# Designing a minibinder against cytochrome b-c1 complex subunit 7

The target was cytochrome b-c1 complex subunit 7 from green plants (Viridiplantae).

Target sequence: MALSAFTRWLTDPSRNWFARQHCKTVSRRLKNYGLRYDDLYDPMYDLDIKEALARLPRGIVDARNQRLKRAMDLSMKHEYLSKDLQAKQTPFRSYLQDMLALVKKERAEREALGALPLYQRTIP

Starting binder sequence: SDDDDIAKAILKIFKIPLKKAMKELEKYLKKKGYSPEKVKYRVNFLRLVGEVKYGVLKDFLFNN

Structure prediction before any mutation:
Amino acid sequence: MALSAFTRWLTDPSRNWFARQHCKTVSRRLKNYGLRYDDLYDPMYDLDIKEALARLPRGIVDARNQRLKRAMDLSMKHEYLSKDLQAKQTPFRSYLQDMLALVKKERAEREALGALPLYQRTIP
Amino acid sequence: SDDDDIAKAILKIFKIPLKKAMKELEKYLKKKGYSPEKVKYRVNFLRLVGEVKYGVLKDFLFNN
């Protein structure tokens, strides 16, 4: 493929400034709604996300659901969380990524083993 | 500059798919028989995710 201005722009080392501004803006928007980045993963369209959430401790899942409920109410009203509460948010504190990686690894291993004859997996 | 024009095209691409995706999701959920409240919630969730993740590119490229 011929190198284009678009490709050079995406691979430019000076994009570190853009990445920093992107992170700052995403952080601010997450704080506006009291969200964490991991809350944005949608189990409706991704079975790995659904499985990972099912394996997480109940307290973590309940906290995620409460953050989503609050954020959706704020978003539908076109409001933001109070400034005091925004300051208490930890938008990039991860809770899902390790479990998601484990789920993906286990599924890849099962798919590799799925080359075994089907009759070996069936019990009458 | 050419880089600025390319960045504007990227922003349009991201925004166009989100709005189209919202309409397609709405149609799909209505066909599946979801309640109007659930349809509104799911479509608004898609909008929220898109604005958090991709609204930054618009603000950066057009408001700076």

All structures and binding outcomes described here were computed predictions rather than measurements.

## The C-terminal half of the binder's second helix

Trial 1 introduced G55L. The variant's predicted affinity seemed about the same as that of the starting binder, which remained the working design. Gly55, in helix 2, only grazed target Arg29, and leucine did no more despite its added nonpolar surface.

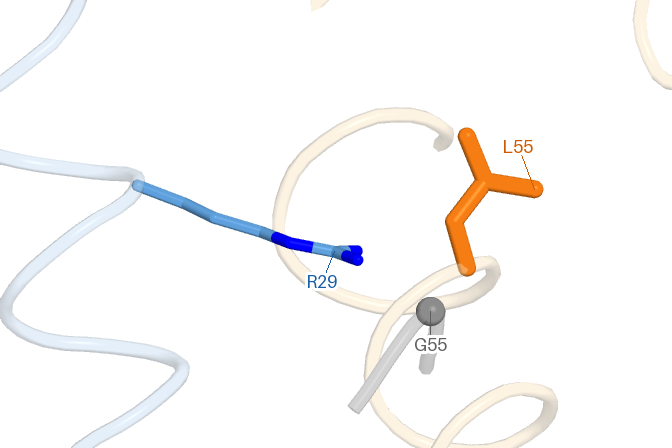
G55L beside target Arg29, with the old residue in gray, the new side chain in orange and the target in blue. Dashes in these pictures mark polar contacts in a single prediction; the discussion ignores those that don't recur across predictions.

Trial 2 paired A7V with D59M and, modelled against the target, gave essentially no change in affinity. Position 7, in helix 1, made no lasting contact as either residue. Methionine gave up the salt bridge from binder Asp59 to target Arg29. The binder shifted, its Val56 leaving target Thr25 and Arg29 while its Glu51 gained a possibly compensating hydrogen bond to target Ser75. Neither mutation was kept.

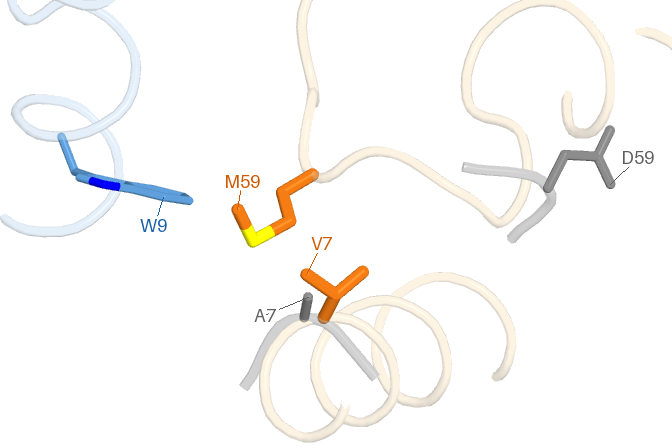
D59M and A7V with target Trp9, the old binder overlaid on the new pose.

Trial 3 combined L46K and K53E in helix 2. Calculations indicated that the pair strongly favored complex formation, and both entered the working design. Position 46 had no steady partner before or after. Binder Lys53 had rested against target Tyr37 and Leu40, whereas glutamate merely brushed Leu3 and Ser4. In the shifted pose, binder Asp59 reached target Thr25, but binder Phe45, Arg47 and Glu51 lost interactions with target Met72, Ser75 and Arg29, respectively. These contacts did not readily explain the gain, and neither mutation could be credited alone.

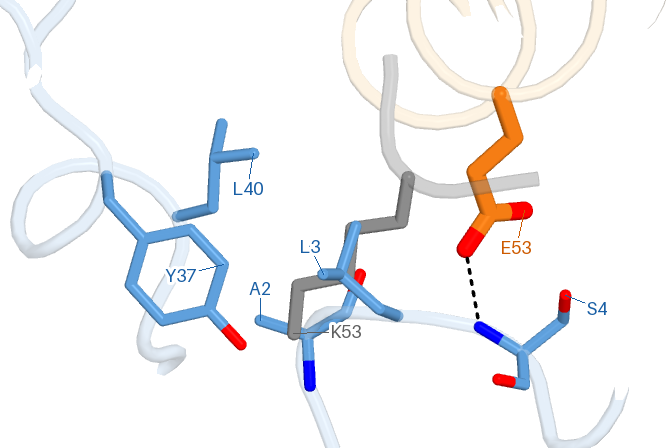
K53E with target Leu3, Ser4, Tyr37 and Leu40.

Trial 4 made K19R and G55L. Predicted binding was greatly reduced, and both were discarded. Position 19, in helix 1, stayed clear of the interface. In the working design, the backbone of Gly55 now formed a hydrogen bond to target Arg29, which the leucine variant lacked. The binder moved, its Lys46 pairing with target Asp42 while its Val52, Val56 and Asp59 lost packing against target Tyr33, Arg29 and Thr25, respectively.

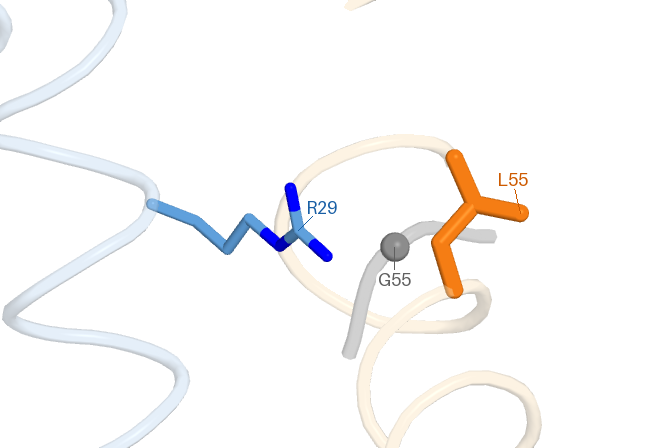
G55L with target Arg29.

Trial 5 brought together L29G, R42V, L48H and D59T. With these, the binder was predicted to rank far below the working design, which was retained. No reliable complex emerged, so only the former contacts could be read. Binder Leu48 had nestled among target Tyr33, Leu35, Ala71 and Met72, a nonpolar patch probably less suited to histidine. Binder Arg42 and Asp59 had formed salt bridges with target Asp42 and Arg29, which neutral replacements could not supply. Binder Leu29 had only skimmed target Met44, although glycine might have loosened helix 1.

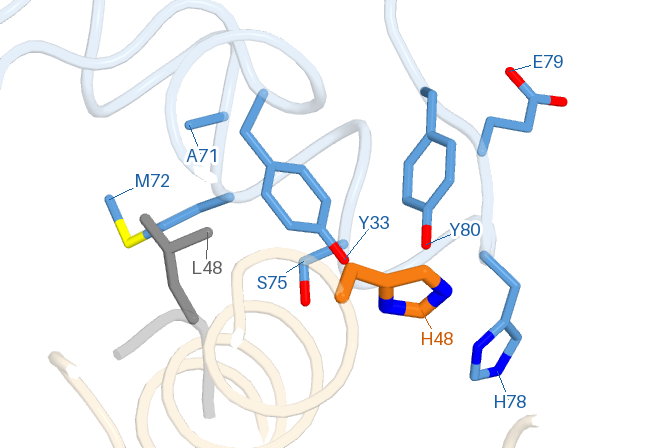
L48H overlaid on the earlier pose, near target Tyr33, Ala71, Met72 and Ser75.

Trial 6 tested G55L alone. Modelled recognition of the target was far poorer than in the working design, and the mutation was rejected. The backbone hydrogen bond to target Arg29 disappeared, and leucine only grazed target Thr7. In the new pose, binder Val56 left target Val26 and Arg29, while binder Lys46 again paired with target Asp42. G55L was therefore enough for a large loss without K19R. Since it had been neutral in trial 1, its effect evidently depended on the surrounding sequence.

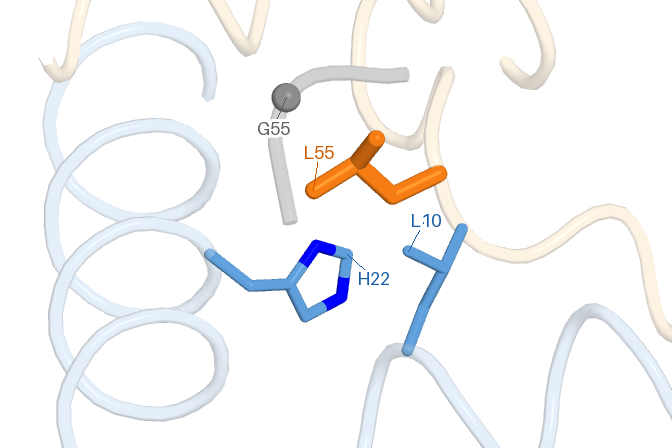
G55L with target Leu10 and His22, the old binder overlaid on the new pose.

## Helix 1 and the region facing target Asp42

Trial 7 placed K12S in helix 1. The variant's predicted affinity appeared much lower, so Lys12 stayed. Neither residue made steady contact with the target, yet the binder shifted and its Lys46 gained a salt bridge to target Asp42. The contacts left this loss unexplained.

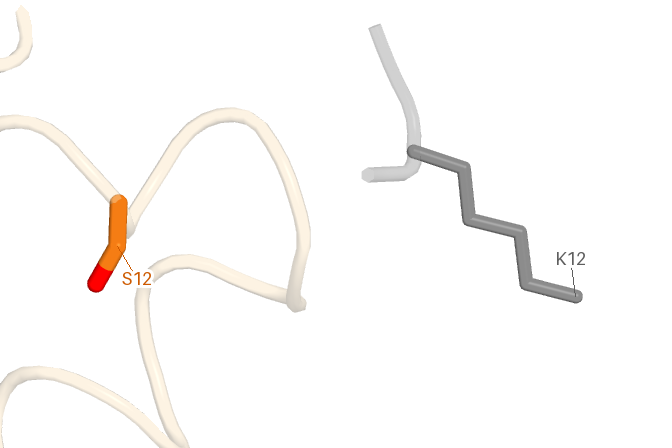
K12S, the old binder overlaid on the new pose, with no target residue close enough to draw.

Trial 8 combined F45T, R47V, L48P and D59S. Modelled against the target, the variant showed a large loss in affinity and was dropped. It could not be placed with confidence. Binder Phe45 had lain against target Leu40, Asp42 and Leu68, whereas binder Arg47 had only brushed Ser75 and Met76. Proline, lacking a backbone amide hydrogen, may have distorted helix 2 at the nonpolar patch, but the smaller residue at 45 and the missing charge at 59 were also plausible causes.

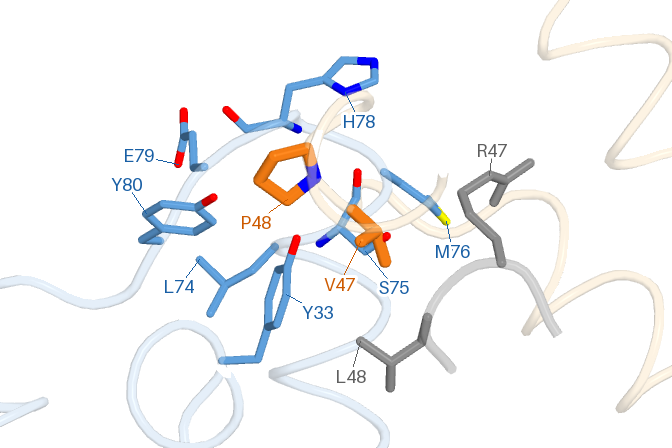
L48P and R47V overlaid on the earlier pose, near target Tyr33, Ser75 and Met76.

Trial 9 introduced K8D, R42Y, N44Q and G55D. Calculations indicated that the set disfavored complex formation, and it was not kept. Binder Tyr42 traded the salt bridge with target Asp42 for a hydrogen bond and packed against Asp42, Met44 and Tyr45. Binder Gln44 preserved contact with target Met72 and Met76, Asp55 lost the backbone bond to target Arg29, and position 8 remained unengaged. As the pose changed, binder Leu48, Val52 and Val56 each lost some packing, which may have outweighed new contacts at binder positions 45, 46 and 49.

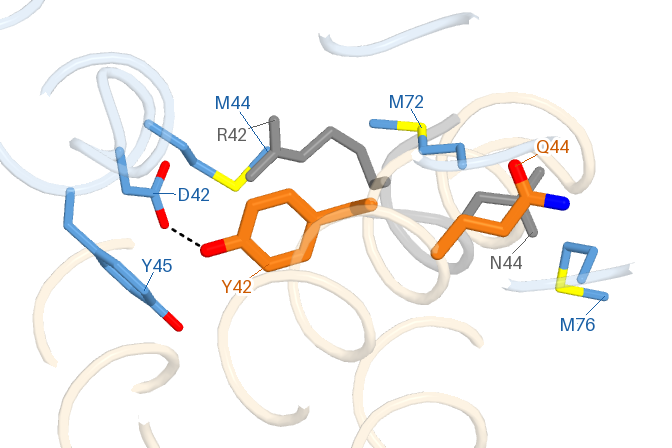
R42Y and N44Q with target Asp42, Met44, Tyr45, Met72 and Met76.

Trial 10 made P17G in helix 1. Predicted binding improved, and Gly17 joined the working design. Neither residue had a steady target partner, so the contacts offered no explanation. Removing the rigid proline ring may have eased strain within the helix.

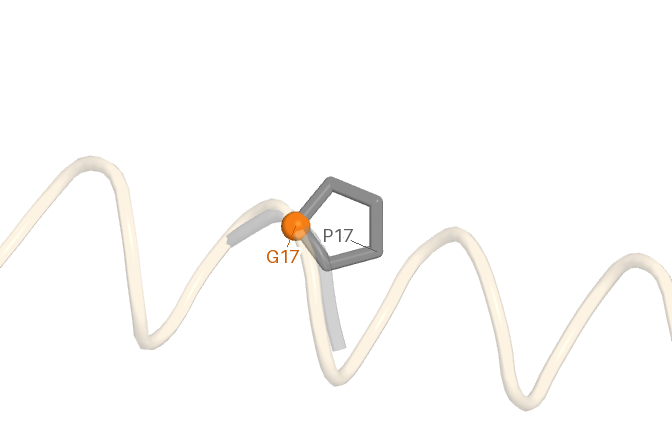
P17G, with no target residue close enough to draw.

Trial 11 tested F45N. With it, the binder was expected to rank far below the working design, and phenylalanine was retained. No dependable bound arrangement was found. The aromatic ring had spanned target Leu40, Asp42 and Leu68, and asparagine was probably too short either to cover that surface or to reach substitute polar partners.

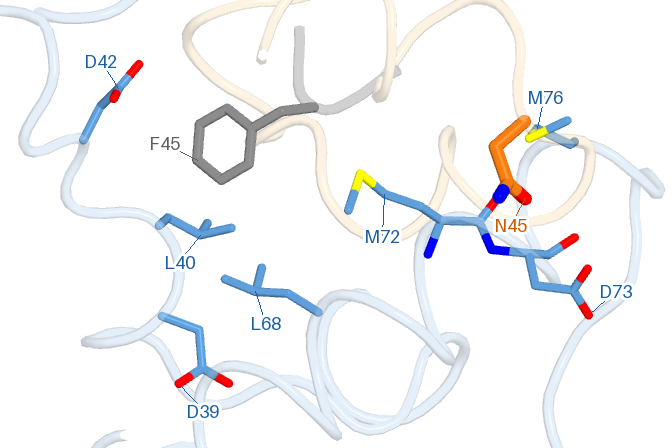
F45N overlaid on the earlier pose, near target Asp39, Leu40, Asp42 and Leu68.

Trial 12 paired F45W with E53I. Computed recognition of the target was far poorer, and neither was adopted. Tryptophan still met target Asp42 and Leu68 but exchanged Leu40 for Tyr41. Isoleucine lost the glancing contacts of binder Glu53 with target Met1 and Thr7, and binder Asn64 lost its backbone hydrogen bond to target Arg28. Either the bulkier ring or the removed charge could have been responsible.

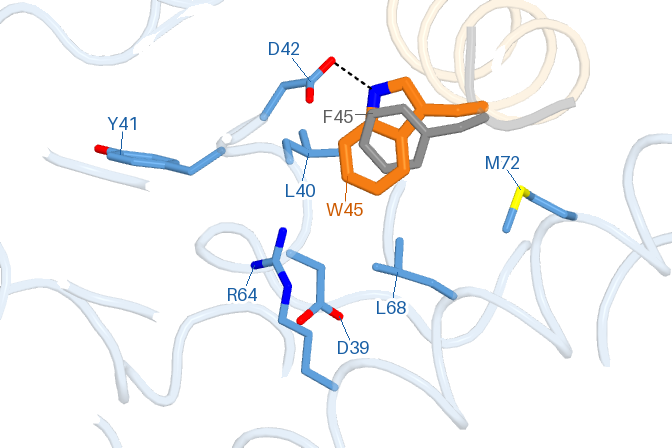
F45W with target Leu40, Tyr41, Asp42 and Leu68.

Trial 13 combined E24R, F45R, E51D and G55L. The variant's predicted affinity appeared higher, and all four were carried forward. Where phenylalanine had offered only packing, binder Arg45 formed hydrogen bonds to the backbone of target Asp39, Leu40 and Tyr41 and a salt bridge with Asp42. Its long side chain, tipped with charged donors, plausibly suited these oxygen atoms despite the like charge of nearby target Arg64.

The shorter Asp51 kept the binder's hydrogen bond to target Ser75 but released Tyr33, and binder Leu55 replaced glycine's backbone bond with packing against target Arg29, Tyr33 and Tyr80. Shortening residue 51 may have made room for leucine, although no variant isolated that pairing. Binder Arg47 and Leu48 also gained packing against target Met76 and Ser75, respectively, while position 24, in helix 1, stayed out of contact.

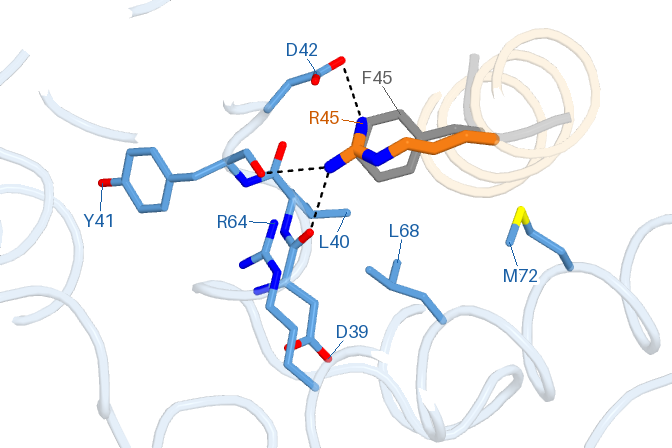
F45R with target Asp39, Leu40, Tyr41, Asp42 and Arg64.

Trial 14 made L18H, R45Y, D51E and V52I. Evaluated against the target, the variant gave a predicted loss in affinity and was set aside. Binder Tyr45 touched target Leu68 and kept the backbone bond to Asp39, but forfeited the other backbone bonds and the salt bridge, a plausible cost. Binder Glu51 regained target Tyr33, Ile52 packed against that ring as valine had, and position 18, in helix 1, remained unengaged. Binder Asn44 and Arg47 both lost target Met76.

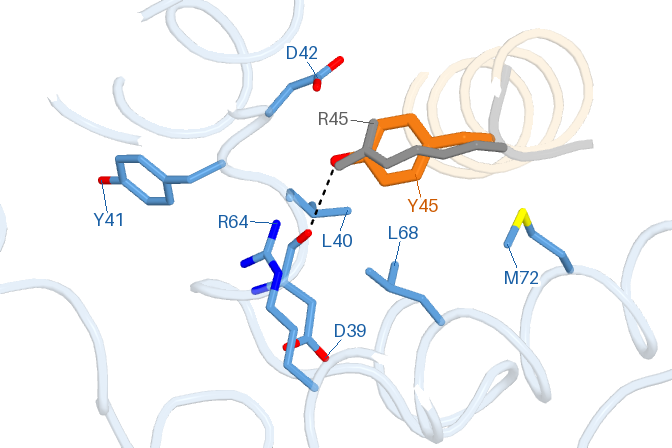
R45Y with target Asp39, Leu40, Tyr41, Asp42 and Leu68.

## The target's nonpolar patch and neighboring arginines

Trial 15 introduced N44M, L48W, D51I and D59Q. By calculation, they strongly disfavored complex formation, and none was kept. Binder Trp48 formed a hydrogen bond to target Ser75 but lost Tyr33, and binder Met44 exchanged target Met76 for Ser75. Binder Ile51, unable to bond to Ser75 through its side chain, lay against target Arg29. Binder Gln59 surrendered the salt bridges that Asp59 by then made with target Arg28 and Arg29, only grazing Ala19. Added bulk and lost charges may together have displaced the helix.

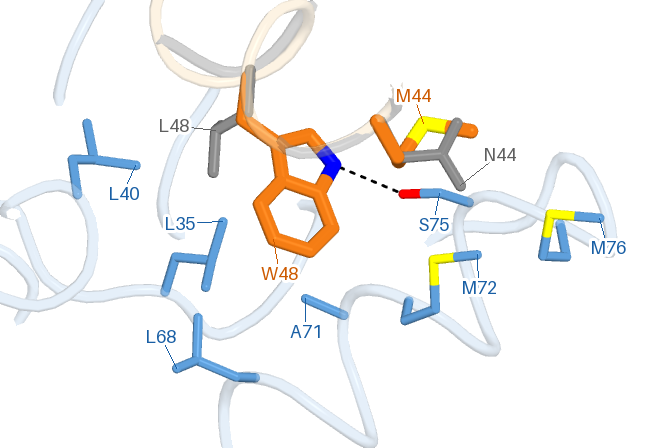
L48W and N44M with target Leu35, Ala71, Met72, Ser75 and Met76, the old binder overlaid on the new pose.

Trial 16 combined R47E, L48I, D59T and F60I. Predicted binding fell sharply, leaving the working design unchanged. The variant's placement was uncertain. Binder Arg47 had lain along target Ser75 and Met76, and binder Phe60 against target Phe18 and His22. The mutations altered both sites, reshaped the residue at the nonpolar patch and removed the charge at 59. The new β-branched residues may also have weakened helix 2.

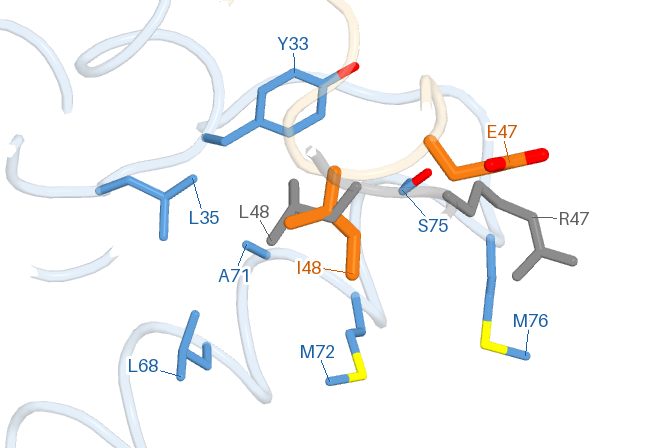
L48I and R47E with target Tyr33, Leu35, Met72, Ser75 and Met76.

Trial 17 paired R42L with D59N. With these, the binder was predicted to rank far below the working design, and both were rejected. No trustworthy pose was obtained. Each mutation removed a charge, one facing target Asp42 and the other target Arg28 and Arg29. Because asparagine closely matches aspartate in size, the result pointed toward charge pairing, without separating the two sites.

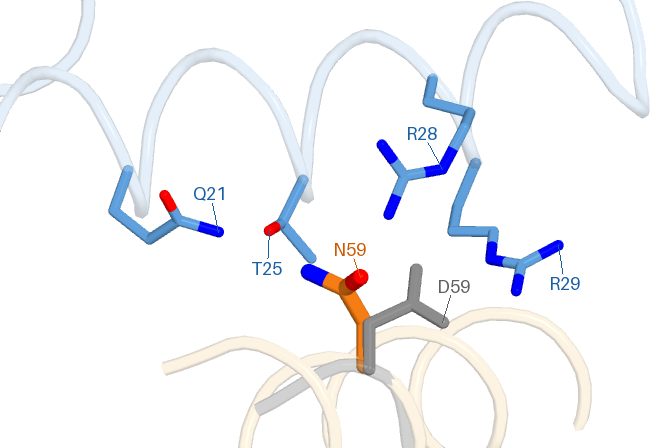
D59N overlaid on the earlier pose, near target Gln21, Thr25, Arg28 and Arg29.

Trial 18 tested D59A alone. Modelled recognition of the target was far poorer, and Asp59 stayed. Alanine lost the packing against target Thr25 and the salt bridges to Arg28 and Arg29, settling against His22 as the binder shifted. Binder Asn64 also lost its backbone bond to target Arg28. Aspartate apparently anchored this pose, although the neutral outcome of trial 2 suggested that the starting binder had depended on it less.

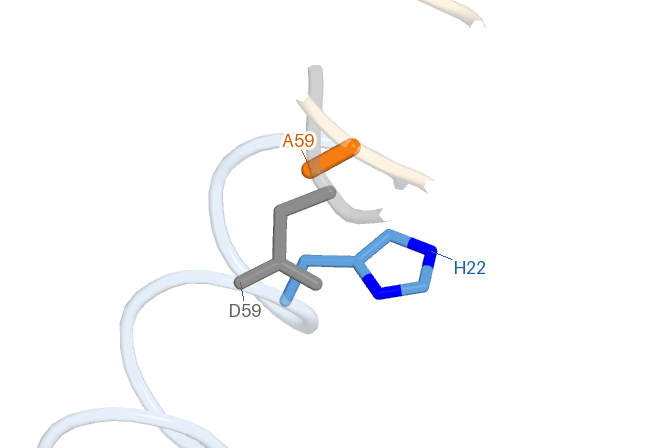
D59A with target His22, the old binder overlaid on the new pose.

## What the target wants from a binder

The best design came from trial 13 and carried P17G, E24R, F45R, L46K, E51D, K53E and G55L. It was predicted to bind far better than the starting binder, with a confidently modelled interface.

Final binder sequence: SDDDDIAKAILKIFKIGLKKAMKRLEKYLKKKGYSPEKVKYRVNRKRLVGDVEYLVLKDFLFNN

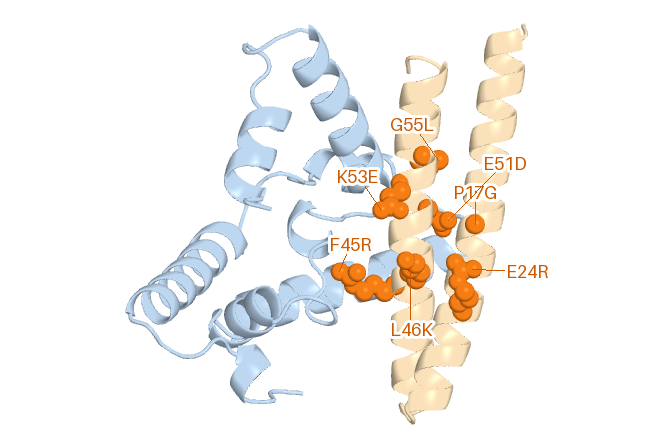
The final complex, with the target in pale blue, the binder in pale orange and side chains that differ from the start as orange spheres.

The predictions favored an interface carried by helix 2, with a nonpolar middle between charged ends. At one end, binder Arg42 and Arg45 paired with target Asp42, and Arg45 also bonded to the adjoining target backbone. At the other, binder Asp59 paired with target Arg28 and Arg29, while aromatic Phe60 covered target Phe18 and His22. In between, binder Leu48 occupied the patch around target Tyr33, Leu35, Ala71 and Met72, with aliphatic Val52, Leu55 and Val56 extending the binder's packing face. Binder Tyr41, Asn44 and Arg47 lined target Met72 and Met76, and binder Asp51 supplied a hydrogen bond to target Ser75.

The predictions disfavored short, polar asparagine at binder position 45 and, once the pose had developed, loss of the negative charge at 59. Replacements of binder Arg42 or Leu48 also fared poorly, though always alongside other mutations. Leu55 was favored only together with Arg24, Arg45 and Asp51. Positions without steady target contact mattered as well, since the predictions preferred lysine to serine at 12 and glycine to proline at 17.